# Mutations in an antibody Fv directed at an ArnR1-like protein

The target was the ArnR1-like winged helix-turn-helix domain-containing protein from unclassified Caldivirga.

Target sequence: MANEIPIISRYGARRGRRDRIETVMQILEHLSTGCSRPTRISLELGISYNRLTQVLRSLEELGLVRKDDCGYYVTRNGLMLLDAYRRFRTSLEVYGIKP

Starting Fv, with heavy (HC) and light (LC) chains each numbered sequentially: VH: DVQLQESGPSLVKPSQTLSLTCSVTGDSVSNGSWSWIRKFPGNRLEYMGYVTSSGIKGYNPSLKSRISITRDTSKNQYYLDLNSVTTEDTATYYCANWDLEYWGQGTLVTVSA VL: DIVLTQSPATLSVTPGNSVSLSCRASQSIGNKLHWYQQKSHESPRLLIKAASTRMSGIPSRFSGSGSGTDFTLSINSVETEDFGMYFCQQDYSRNVTFGGGTKLEIK

Predicted structure:
């Protein structure tokens, strides 16, 4: 049991959002090395297929990924977002702050 | 503001590696994302690949087994290596930023025995 | 790959007249189409970004229009410095591609 006082001490809806951001960036990073099919993405990142397909649909609507005959790939806009995220993480690590 | 300048050999023999340098001034190479483009005889342009500010690399599929793009932030430079060249790699090579707004002057590389 | 077909291959025009250059994409690319000018012995110069956004310092006689698959670069009242090659370029797909170019030459 992770929490006894979730209403007062936990930000449950915000925790879901933080997990979503990390999930998005893991997907974009995986796709930055090549196109990939949903079954491979699900396996390598440990994300359920149903959650993955919902996220991929949202990313496609935002223009961050697109699909091709080889699977999903990151767009140039998706690369720009991933690149900004990686630079942000590197800046935090300079100060010893790990996300 | 940002300026780019290609340098390297103008003549390369078949089967060798073509190696070019892009020197960047007016901004840090680590603050931008950078590209290589080439123009063949007959005015055909080909995008070759990129390296992003965080170091993500991507290559034209037609070249991906032969191409490498790297950078050296201490020299404020980024590089093109193209392996196993043939006469079909004869072209003018350009470095440019991510949005292809700032281009170098271009350098002609001839691949000939 | 997305093929960009430019027409005509060569366009002869008398200075002062207006012209239109065509770029057709092999699939819809939204507004991810950009126009370049390249004069002899010079690097490509970005004229129009995102189909219709004229870059700073580009004369107002240049304009771009279109979306999806059909795009047009218009030059009103062509001046002598406008002669040279014109290329379209797309960055919609994972592989950036260029059109084959249109040569604008004096009639």
């Amino acid at each position: 049991m992770a929490n006894e006082i979730p209403i007062i001490s936990r930000y449950g809806a915000r925790r879901g959002r933080r997990d979503r951001i990390e999930t998005v960036m893991q997907i974009l990073e995986h796709l930055s090395t090549g196109c990939s099919r949903p079954t491979r993405i699900s396996l390598e990142l440990g994300i359920s297929y149903n959650r993955l397909t919902q996220v991929l649909r949202s990313l496609e609507e935002l223009g961050l990924v697109r699909k091709d005959d080889c699977g999903y790939y990151v767009t140039r806009n998706g690369l720009m977002l991933l690149d900004a995220y990686r630079r942000f993480r590197t800046s935090l690590e300079v100060y010893g702050i790990k996300p | 503001d940002v300026q780019l300048q290609e340098s390297g050999p103008s003549l390369v023999k078949p089967s060798q590696t073509l190696s070019l340098t892009c020197s960047v001034t007016g901004d840090s190479v680590s603050n931008g994302s950078w590209s290589w483009i080439r123009k063949f005889p007959g005015n055909r342009l080909e995008y070759m690949g990129y390296v992003t500010s965080s170091g993500i690399k991507g290559y034209n599929p037609s070249l991906k087994s032969r191409i490498s793009i790297t950078r050296d932030t201490s020299k404020n430079q980024y590089y093109l290596d193209l392996n196993s060249v043939t006469t079909e790699d004869t072209a003018t090579y350009y470095c440019a930023n991510w949005d292809l707004e700032y281009w170098g002057q271009g350098t002609l590389v001839t691949v000939s025995a | 790959d997305i093929v960009l077909t430019q027409s005509p291959a060569t366009l002869s025009v008398t200075p002062g007249n207006s012209v239109s250059l065509s770029c057709r994409a092999s699939q819809s690319i939204g507004n991810k189409l950009h126009w370049y000018q390249q004069k002899s012995h010079e690097s490509p110069r970005l004229l129009i970004k995102a189909a219709s956004t004229r870059m700073s310092g580009i004369p107002s006689r240049f304009s771009g229009s279109g979306s999806g698959t059909d795009f047009t670069l218009s030059i009103n009242s062509v001046e002598t410095e406008d002669f040279g090659m014109y290329f379209c370029q797309q960055d919609y797909s994972r592989n950036v591609t260029f059109g084959g170019g249109t040569k604008l030459e004096i009639k």

All structures and binding effects were computed, not measured, and may be mistaken.

## Variant 1

With tyrosine in place of HC Ser54 and asparagine in place of HC Lys57, predicted binding worsened greatly against the starting design. HC Ser54 had hydrogen-bonded to target Asp83 and Arg86, a site that may not accommodate a ring. No reliable pose emerged to confirm this.

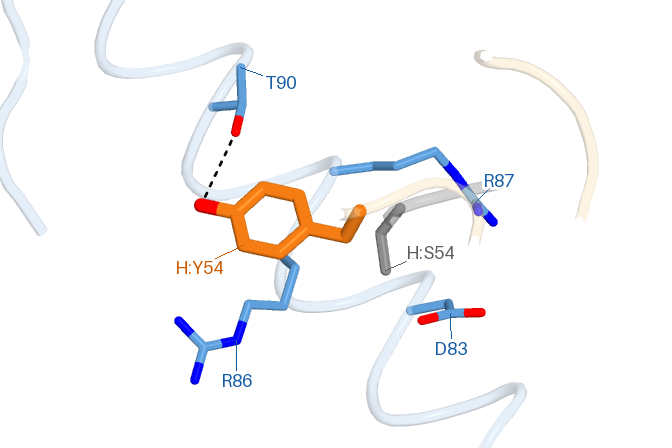
Tyrosine (orange) in place of HC Ser54 (gray), with target Asp83, Arg86 and Arg87 (blue). In every panel, a dashed line is a polar contact in that particular model; a bond that most other predictions lack is treated as absent in the text.

## Variant 2

For arginine, leucine, asparagine and glutamine in place of HC Ser33, Tyr50, Ser53 and Gly55, respectively, predicted affinity fell far below the current lead's. HC Tyr50 had rested against target Leu79, and HC Ser53 had hydrogen-bonded to target Asp83 and Arg87. The new arrangement was uncertain, and no single mutation could be blamed.

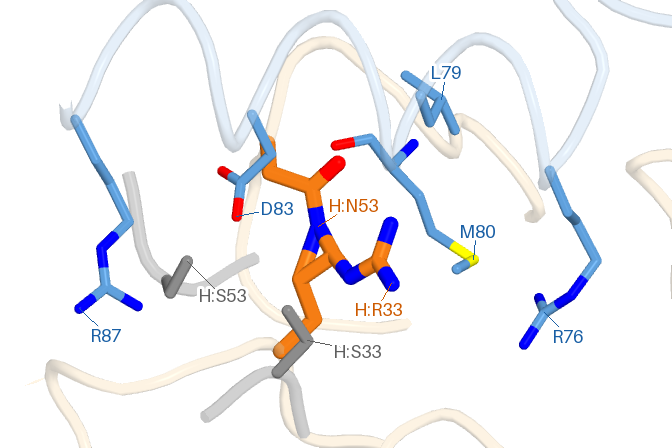
Asparagine and arginine in place of HC Ser53 and Ser33, overlaid on the earlier pose with target Met80, Asp83 and Arg87.

## Variant 3

Asparagine, valine, tyrosine and threonine in place of HC Ser30, Thr52, Ser53 and Ile56 gave a strongly negative computed outcome. Valine lacks the hydroxyl through which HC Thr52 had bonded to target Asp83, and tyrosine may have crowded that site. The complex could not be modelled dependably.

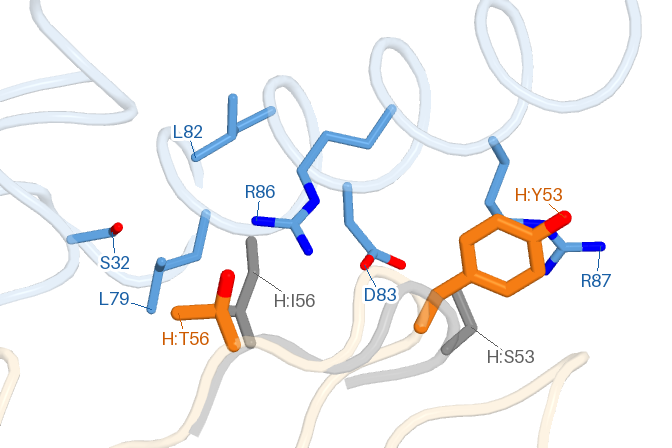
Tyrosine and threonine in place of HC Ser53 and Ile56, overlaid on the earlier pose with target Leu79, Asp83 and Arg87.

## Variant 4

The form with isoleucine in place of HC Tyr50 and serine in place of LC Arg94 was predicted to grip less tightly than the current lead. Isoleucine only grazed target Leu79, while serine exchanged packing on target Tyr73 for a bond to the target Val74 backbone. New hydrogen bonds apparently did not offset the lost packing.

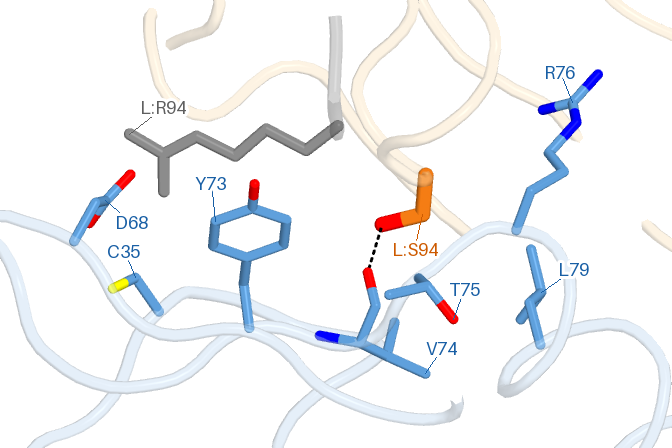
Serine in place of LC Arg94, with target Tyr73 and Val74.

## Variant 5

With asparagine in place of HC Ser53 and arginine in place of HC Ile56, the binder was expected to underperform the current lead by far. The isoleucine had lain against target Leu79, Leu82 and Arg86. A positive charge probably suited this patch poorly, although no trustworthy pose was obtained.

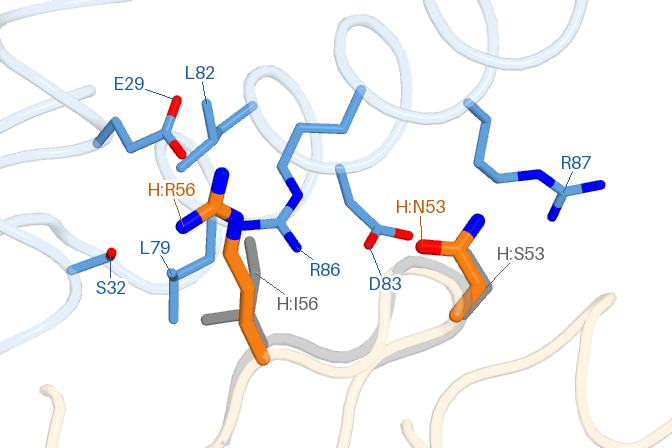
Arginine and asparagine in place of HC Ile56 and Ser53, overlaid on the earlier pose with target Leu82, Asp83 and Arg86.

## Variant 6

With tyrosine in place of both HC Thr52 and LC Asp91, modelled binding worsened sharply. The original residues had met target Asp83 and Arg76, respectively. Rings may have been too bulky there, but their contacts remained unresolved.

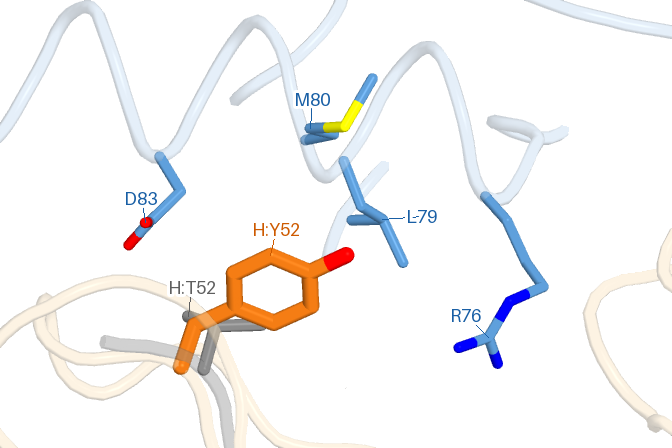
Tyrosine in place of HC Thr52, with target Leu79, Met80 and Asp83.

## Variant 7

For glutamine in place of HC Asn31 and aspartate in place of HC Ile56, predicted affinity fell steeply. Glutamine stayed peripheral. Aspartate formed a salt bridge with target Arg86 but gave up packing on target Leu79 and Leu82, suggesting that nonpolar coverage mattered more than charge pairing here.

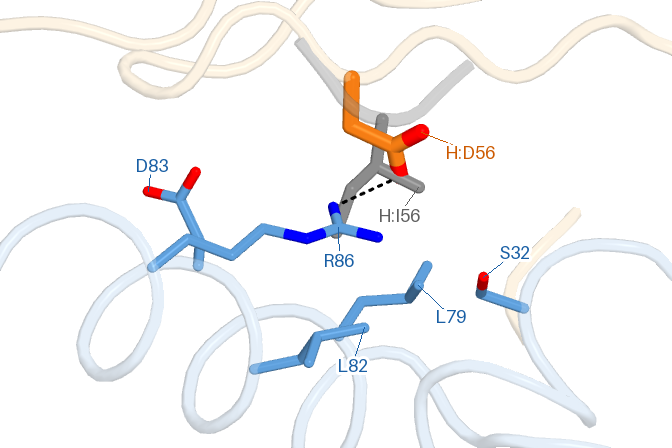
Aspartate in place of HC Ile56, with target Leu79, Leu82 and Arg86.

## Variant 8

Alanine in place of HC Ser33 and phenylalanine in place of HC Trp98 were together computed to be negative for binding. Phenylalanine preserved the contacts with target Arg76, Leu79 and Met80, and alanine added packing on that methionine. These contacts did not explain the decline.

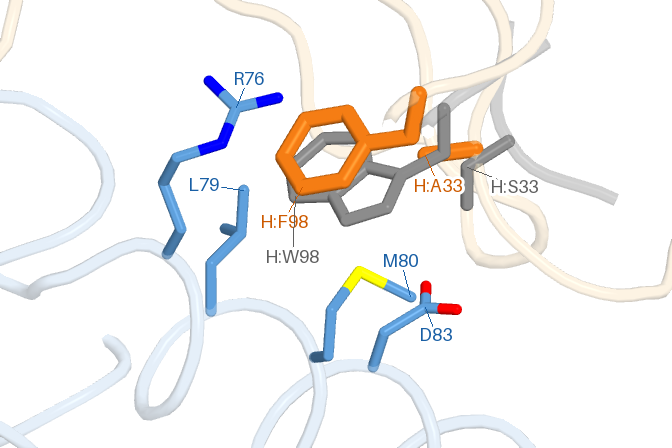
Phenylalanine and alanine in place of HC Trp98 and Ser33, with target Arg76, Leu79 and Met80.

## Variant 9

The form with arginine in place of HC Ile56 and tyrosine in place of LC Val96 was predicted to grip far less tightly. As in variant 5, a charged residue replaced the partner of target Leu79 and Leu82, and no convincing pose resulted. Bulk near target Arg76 may also have contributed.

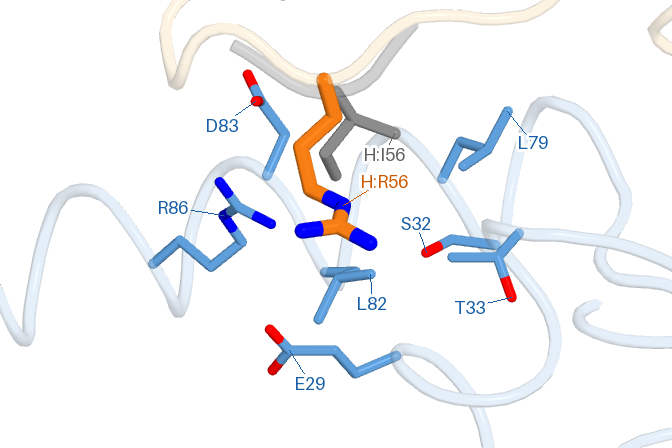
Arginine in place of HC Ile56, overlaid on the earlier pose with target Leu79, Leu82 and Arg86.

## Variant 10

With lysine and arginine in place of HC Ser54 and Lys57, plus asparagine and lysine in place of LC Asp91 and Arg94, the binder was expected to trail the current lead widely. Its placement was uncertain. Adding positive charge near target Arg86 and removing negative charge near target Arg76 were both plausibly unfavorable.

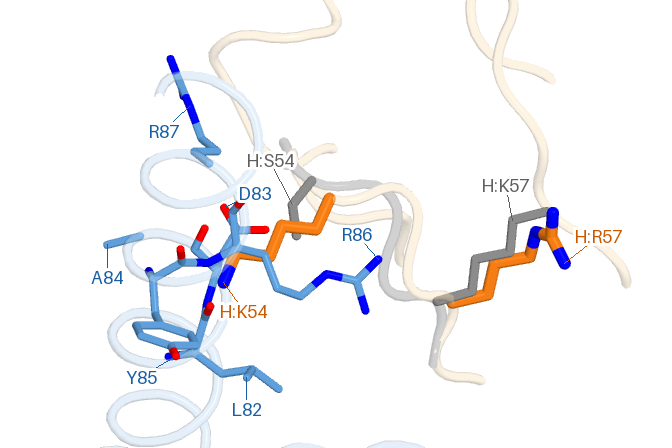
Lysine and arginine in place of HC Ser54 and Lys57, overlaid on the earlier pose with target Asp83, Arg86 and Arg87.

## Variant 11

With threonine in place of HC Ser30 and leucine in place of HC Asn31, predicted binding held about steady. Both original residues had merely brushed target Arg87; leucine still did, while threonine made no lasting contact. The mutations were not retained.

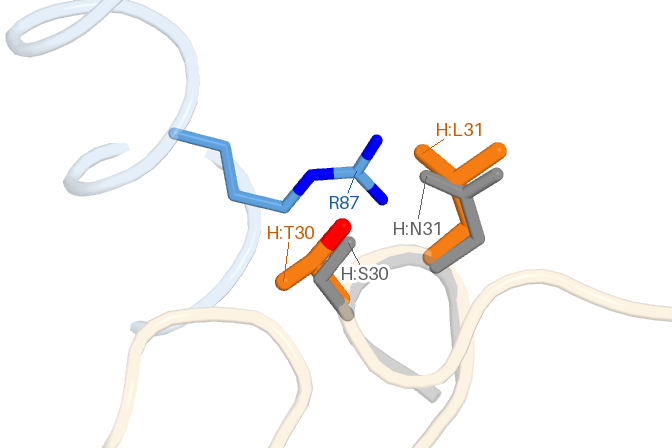
Leucine and threonine in place of HC Asn31 and Ser30, with target Arg87.

## Variant 12

For leucine in place of HC Tyr50 and tryptophan in place of LC Tyr92, computed affinity fell. Leucine scarcely reached target Leu79, echoing variant 4. Tryptophan still lay against target Arg66 but lost the side-chain hydrogen bond, and packing on target Arg76 also diminished. Any of these losses could have mattered.

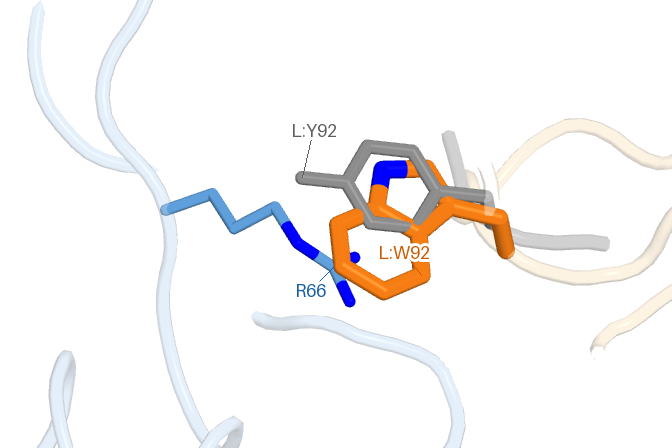
Tryptophan in place of LC Tyr92, with target Arg66.

## Variant 13

Tyrosine in place of HC Asn31 and alanine in place of HC Ser33 gave a negative computed outcome. Tyrosine gained packing on target Arg87, and alanine traded a marginal contact with target Asp83 for one with target Met80. The contacts offered no clear cause, although the alanine, shared with variant 8, was a suspect.

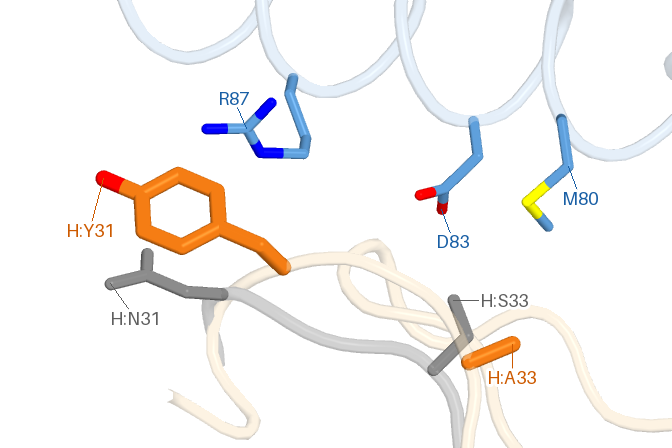
Tyrosine and alanine in place of HC Asn31 and Ser33, with target Met80, Asp83 and Arg87.

## Variant 14

The form with glutamate in place of HC Trp98 and leucine in place of LC Arg94 was predicted to grip much more weakly. Glutamate lost the ring's contacts with target Arg76, Leu79 and Met80, and the binder shifted. Leucine's new packing around target Val74 apparently could not compensate.

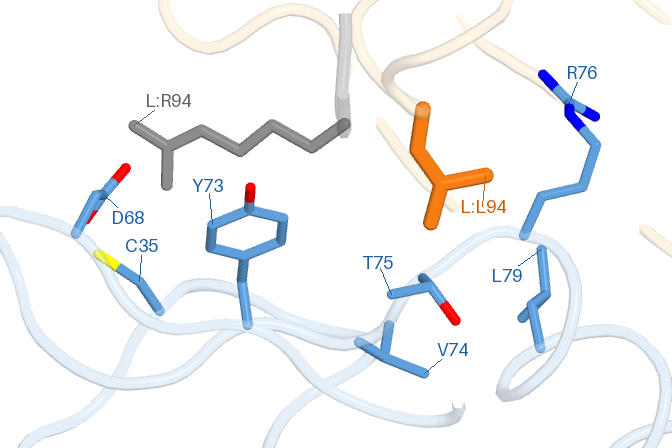
Leucine in place of LC Arg94, with target Val74, Thr75, Arg76 and Leu79.

## Variant 15

With isoleucine in place of both HC Gly32 and Gly55, phenylalanine in place of HC Trp98 and glutamate in place of LC Lys32, the binder was expected to track the current lead closely. Phenylalanine retained much of the tryptophan's packing. Glutamate formed a salt bridge with target Arg66, perhaps balancing lost hydrogen bonds from HC Ser54 and LC Tyr92. The starting design remained the current lead.

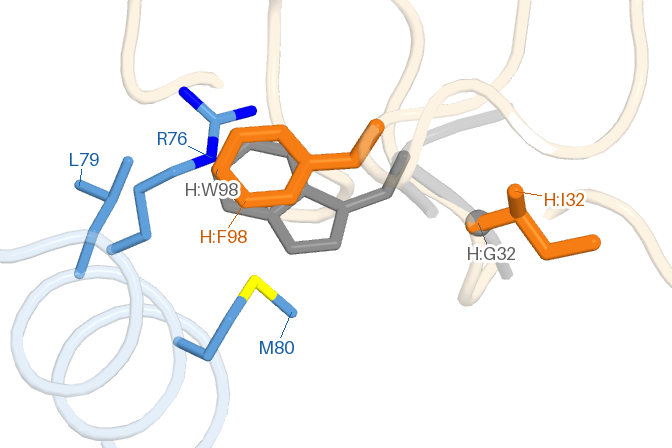
Phenylalanine and isoleucine in place of HC Trp98 and Gly32, with target Arg76, Leu79 and Met80.

## Variant 16

With leucine in place of LC Tyr92 and valine in place of LC Arg94, predicted binding improved. Leucine lost the hydrogen bonds to target Arg66 but kept the packing, and its backbone bonded to that of target Arg76. Valine left target Tyr73 for target Val74, Arg76 and Leu79, plausibly burying more nonpolar surface. Both mutations were carried forward in the current lead.

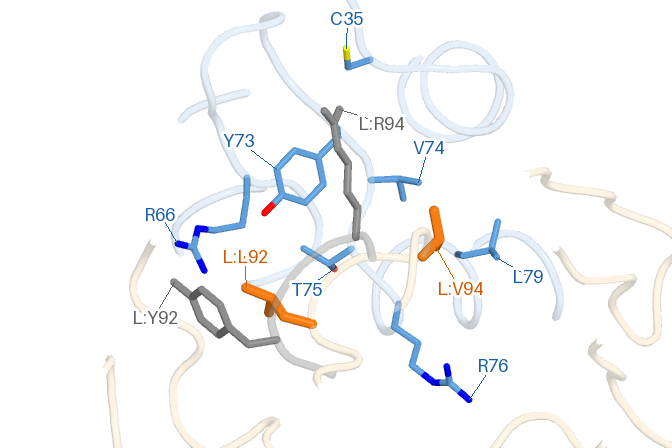
Valine and leucine in place of LC Arg94 and Tyr92, with target Arg66, Val74, Arg76 and Leu79.

## Variant 17

For glutamate in place of HC Asn31, with tyrosine, glycine and arginine in place of LC Leu92, Ser93 and Val94, predicted affinity rose above the current lead's. The restored tyrosine regained its hydrogen bonds to target Arg66. The restored arginine now packed against target Cys35, Cys70 and Tyr73 and formed a salt bridge with target Asp68. Glycine may have let the loop adjust, while glutamate made no stable contact. This variant became the current lead.

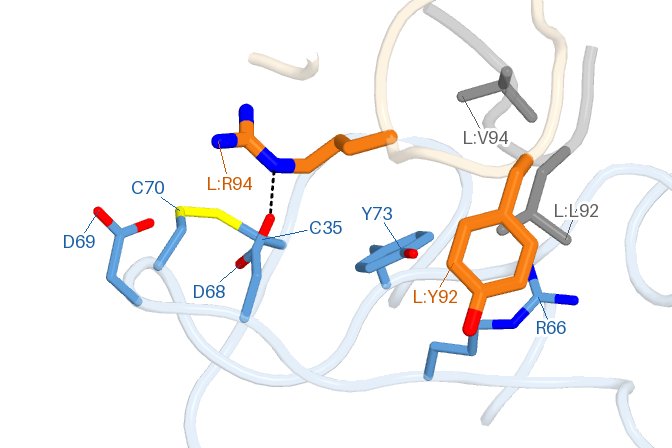
Arginine and tyrosine in place of LC Val94 and Leu92, with the previous binder overlaid on the new pose and target Arg66, Asp68 and Tyr73 shown.

## Variant 18

Leucine in place of both HC Ser54 and Ile56, with glycine and tyrosine in place of LC Asp91 and Gly93, gave a strongly negative computed outcome. The mutations removed the hydroxyl bonded to target Asp83 and Arg86 and the carboxylate paired with target Arg76. Either loss could have contributed, but no reliable pose emerged.

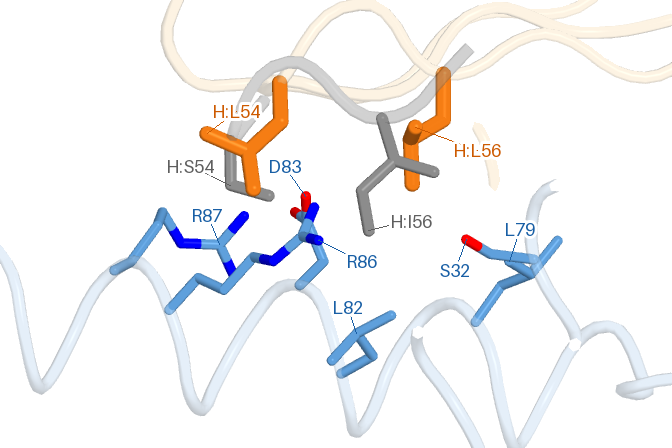
Leucine in place of HC Ser54 and Ile56, with target Leu82, Asp83 and Arg86.

## Final design and target preferences

Variant 17 was the best overall in predicted binding. It differed from the start only by glutamate in place of HC Asn31 and glycine in place of LC Ser93, neither of which was tested alone.

Final sequence: VH: DVQLQESGPSLVKPSQTLSLTCSVTGDSVSEGSWSWIRKFPGNRLEYMGYVTSSGIKGYNPSLKSRISITRDTSKNQYYLDLNSVTTEDTATYYCANWDLEYWGQGTLVTVSA VL: DIVLTQSPATLSVTPGNSVSLSCRASQSIGNKLHWYQQKSHESPRLLIKAASTRMSGIPSRFSGSGSGTDFTLSINSVETEDFGMYFCQQDYGRNVTFGGGTKLEIK

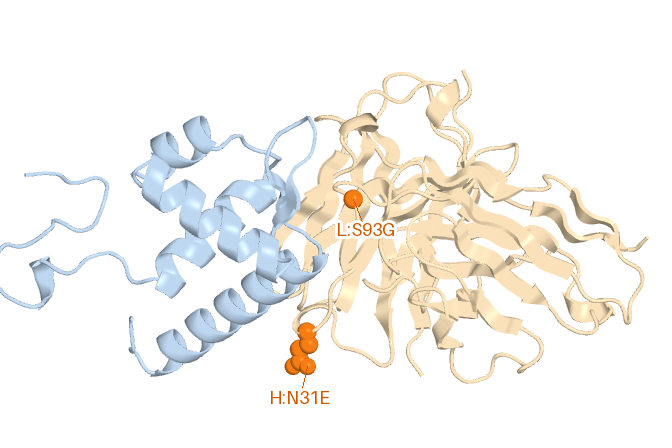
The final complex, with the target pale blue, the binder pale orange and side chains differing from the start as orange spheres.

The predictions favored small hydroxyl side chains at HC positions 52 to 54 in CDR-H2, hydrogen-bonding to the target's helical Asp83, Arg86 and Arg87. They also favored covering the nonpolar patch around target Leu79 and Leu82 with HC Tyr50, HC Ile56 and an aromatic residue at HC position 98 in CDR-H3.

In CDR-L3, the preferred arrangement paired LC Asp91 with target Arg76, LC Tyr92 with target Arg66 and LC Arg94 with target Asp68, alongside LC Gly93. Leucine and valine at LC positions 92 and 94 offered a nonpolar alternative with a smaller predicted gain.

The predictions disfavored larger residues at HC positions 52 to 54, charge at HC position 56, glutamate at HC position 98, aliphatic replacements for HC Tyr50 and loss of LC Asp91, and possibly of HC Ser33. Because every variant combined mutations, these preferences remained inferences.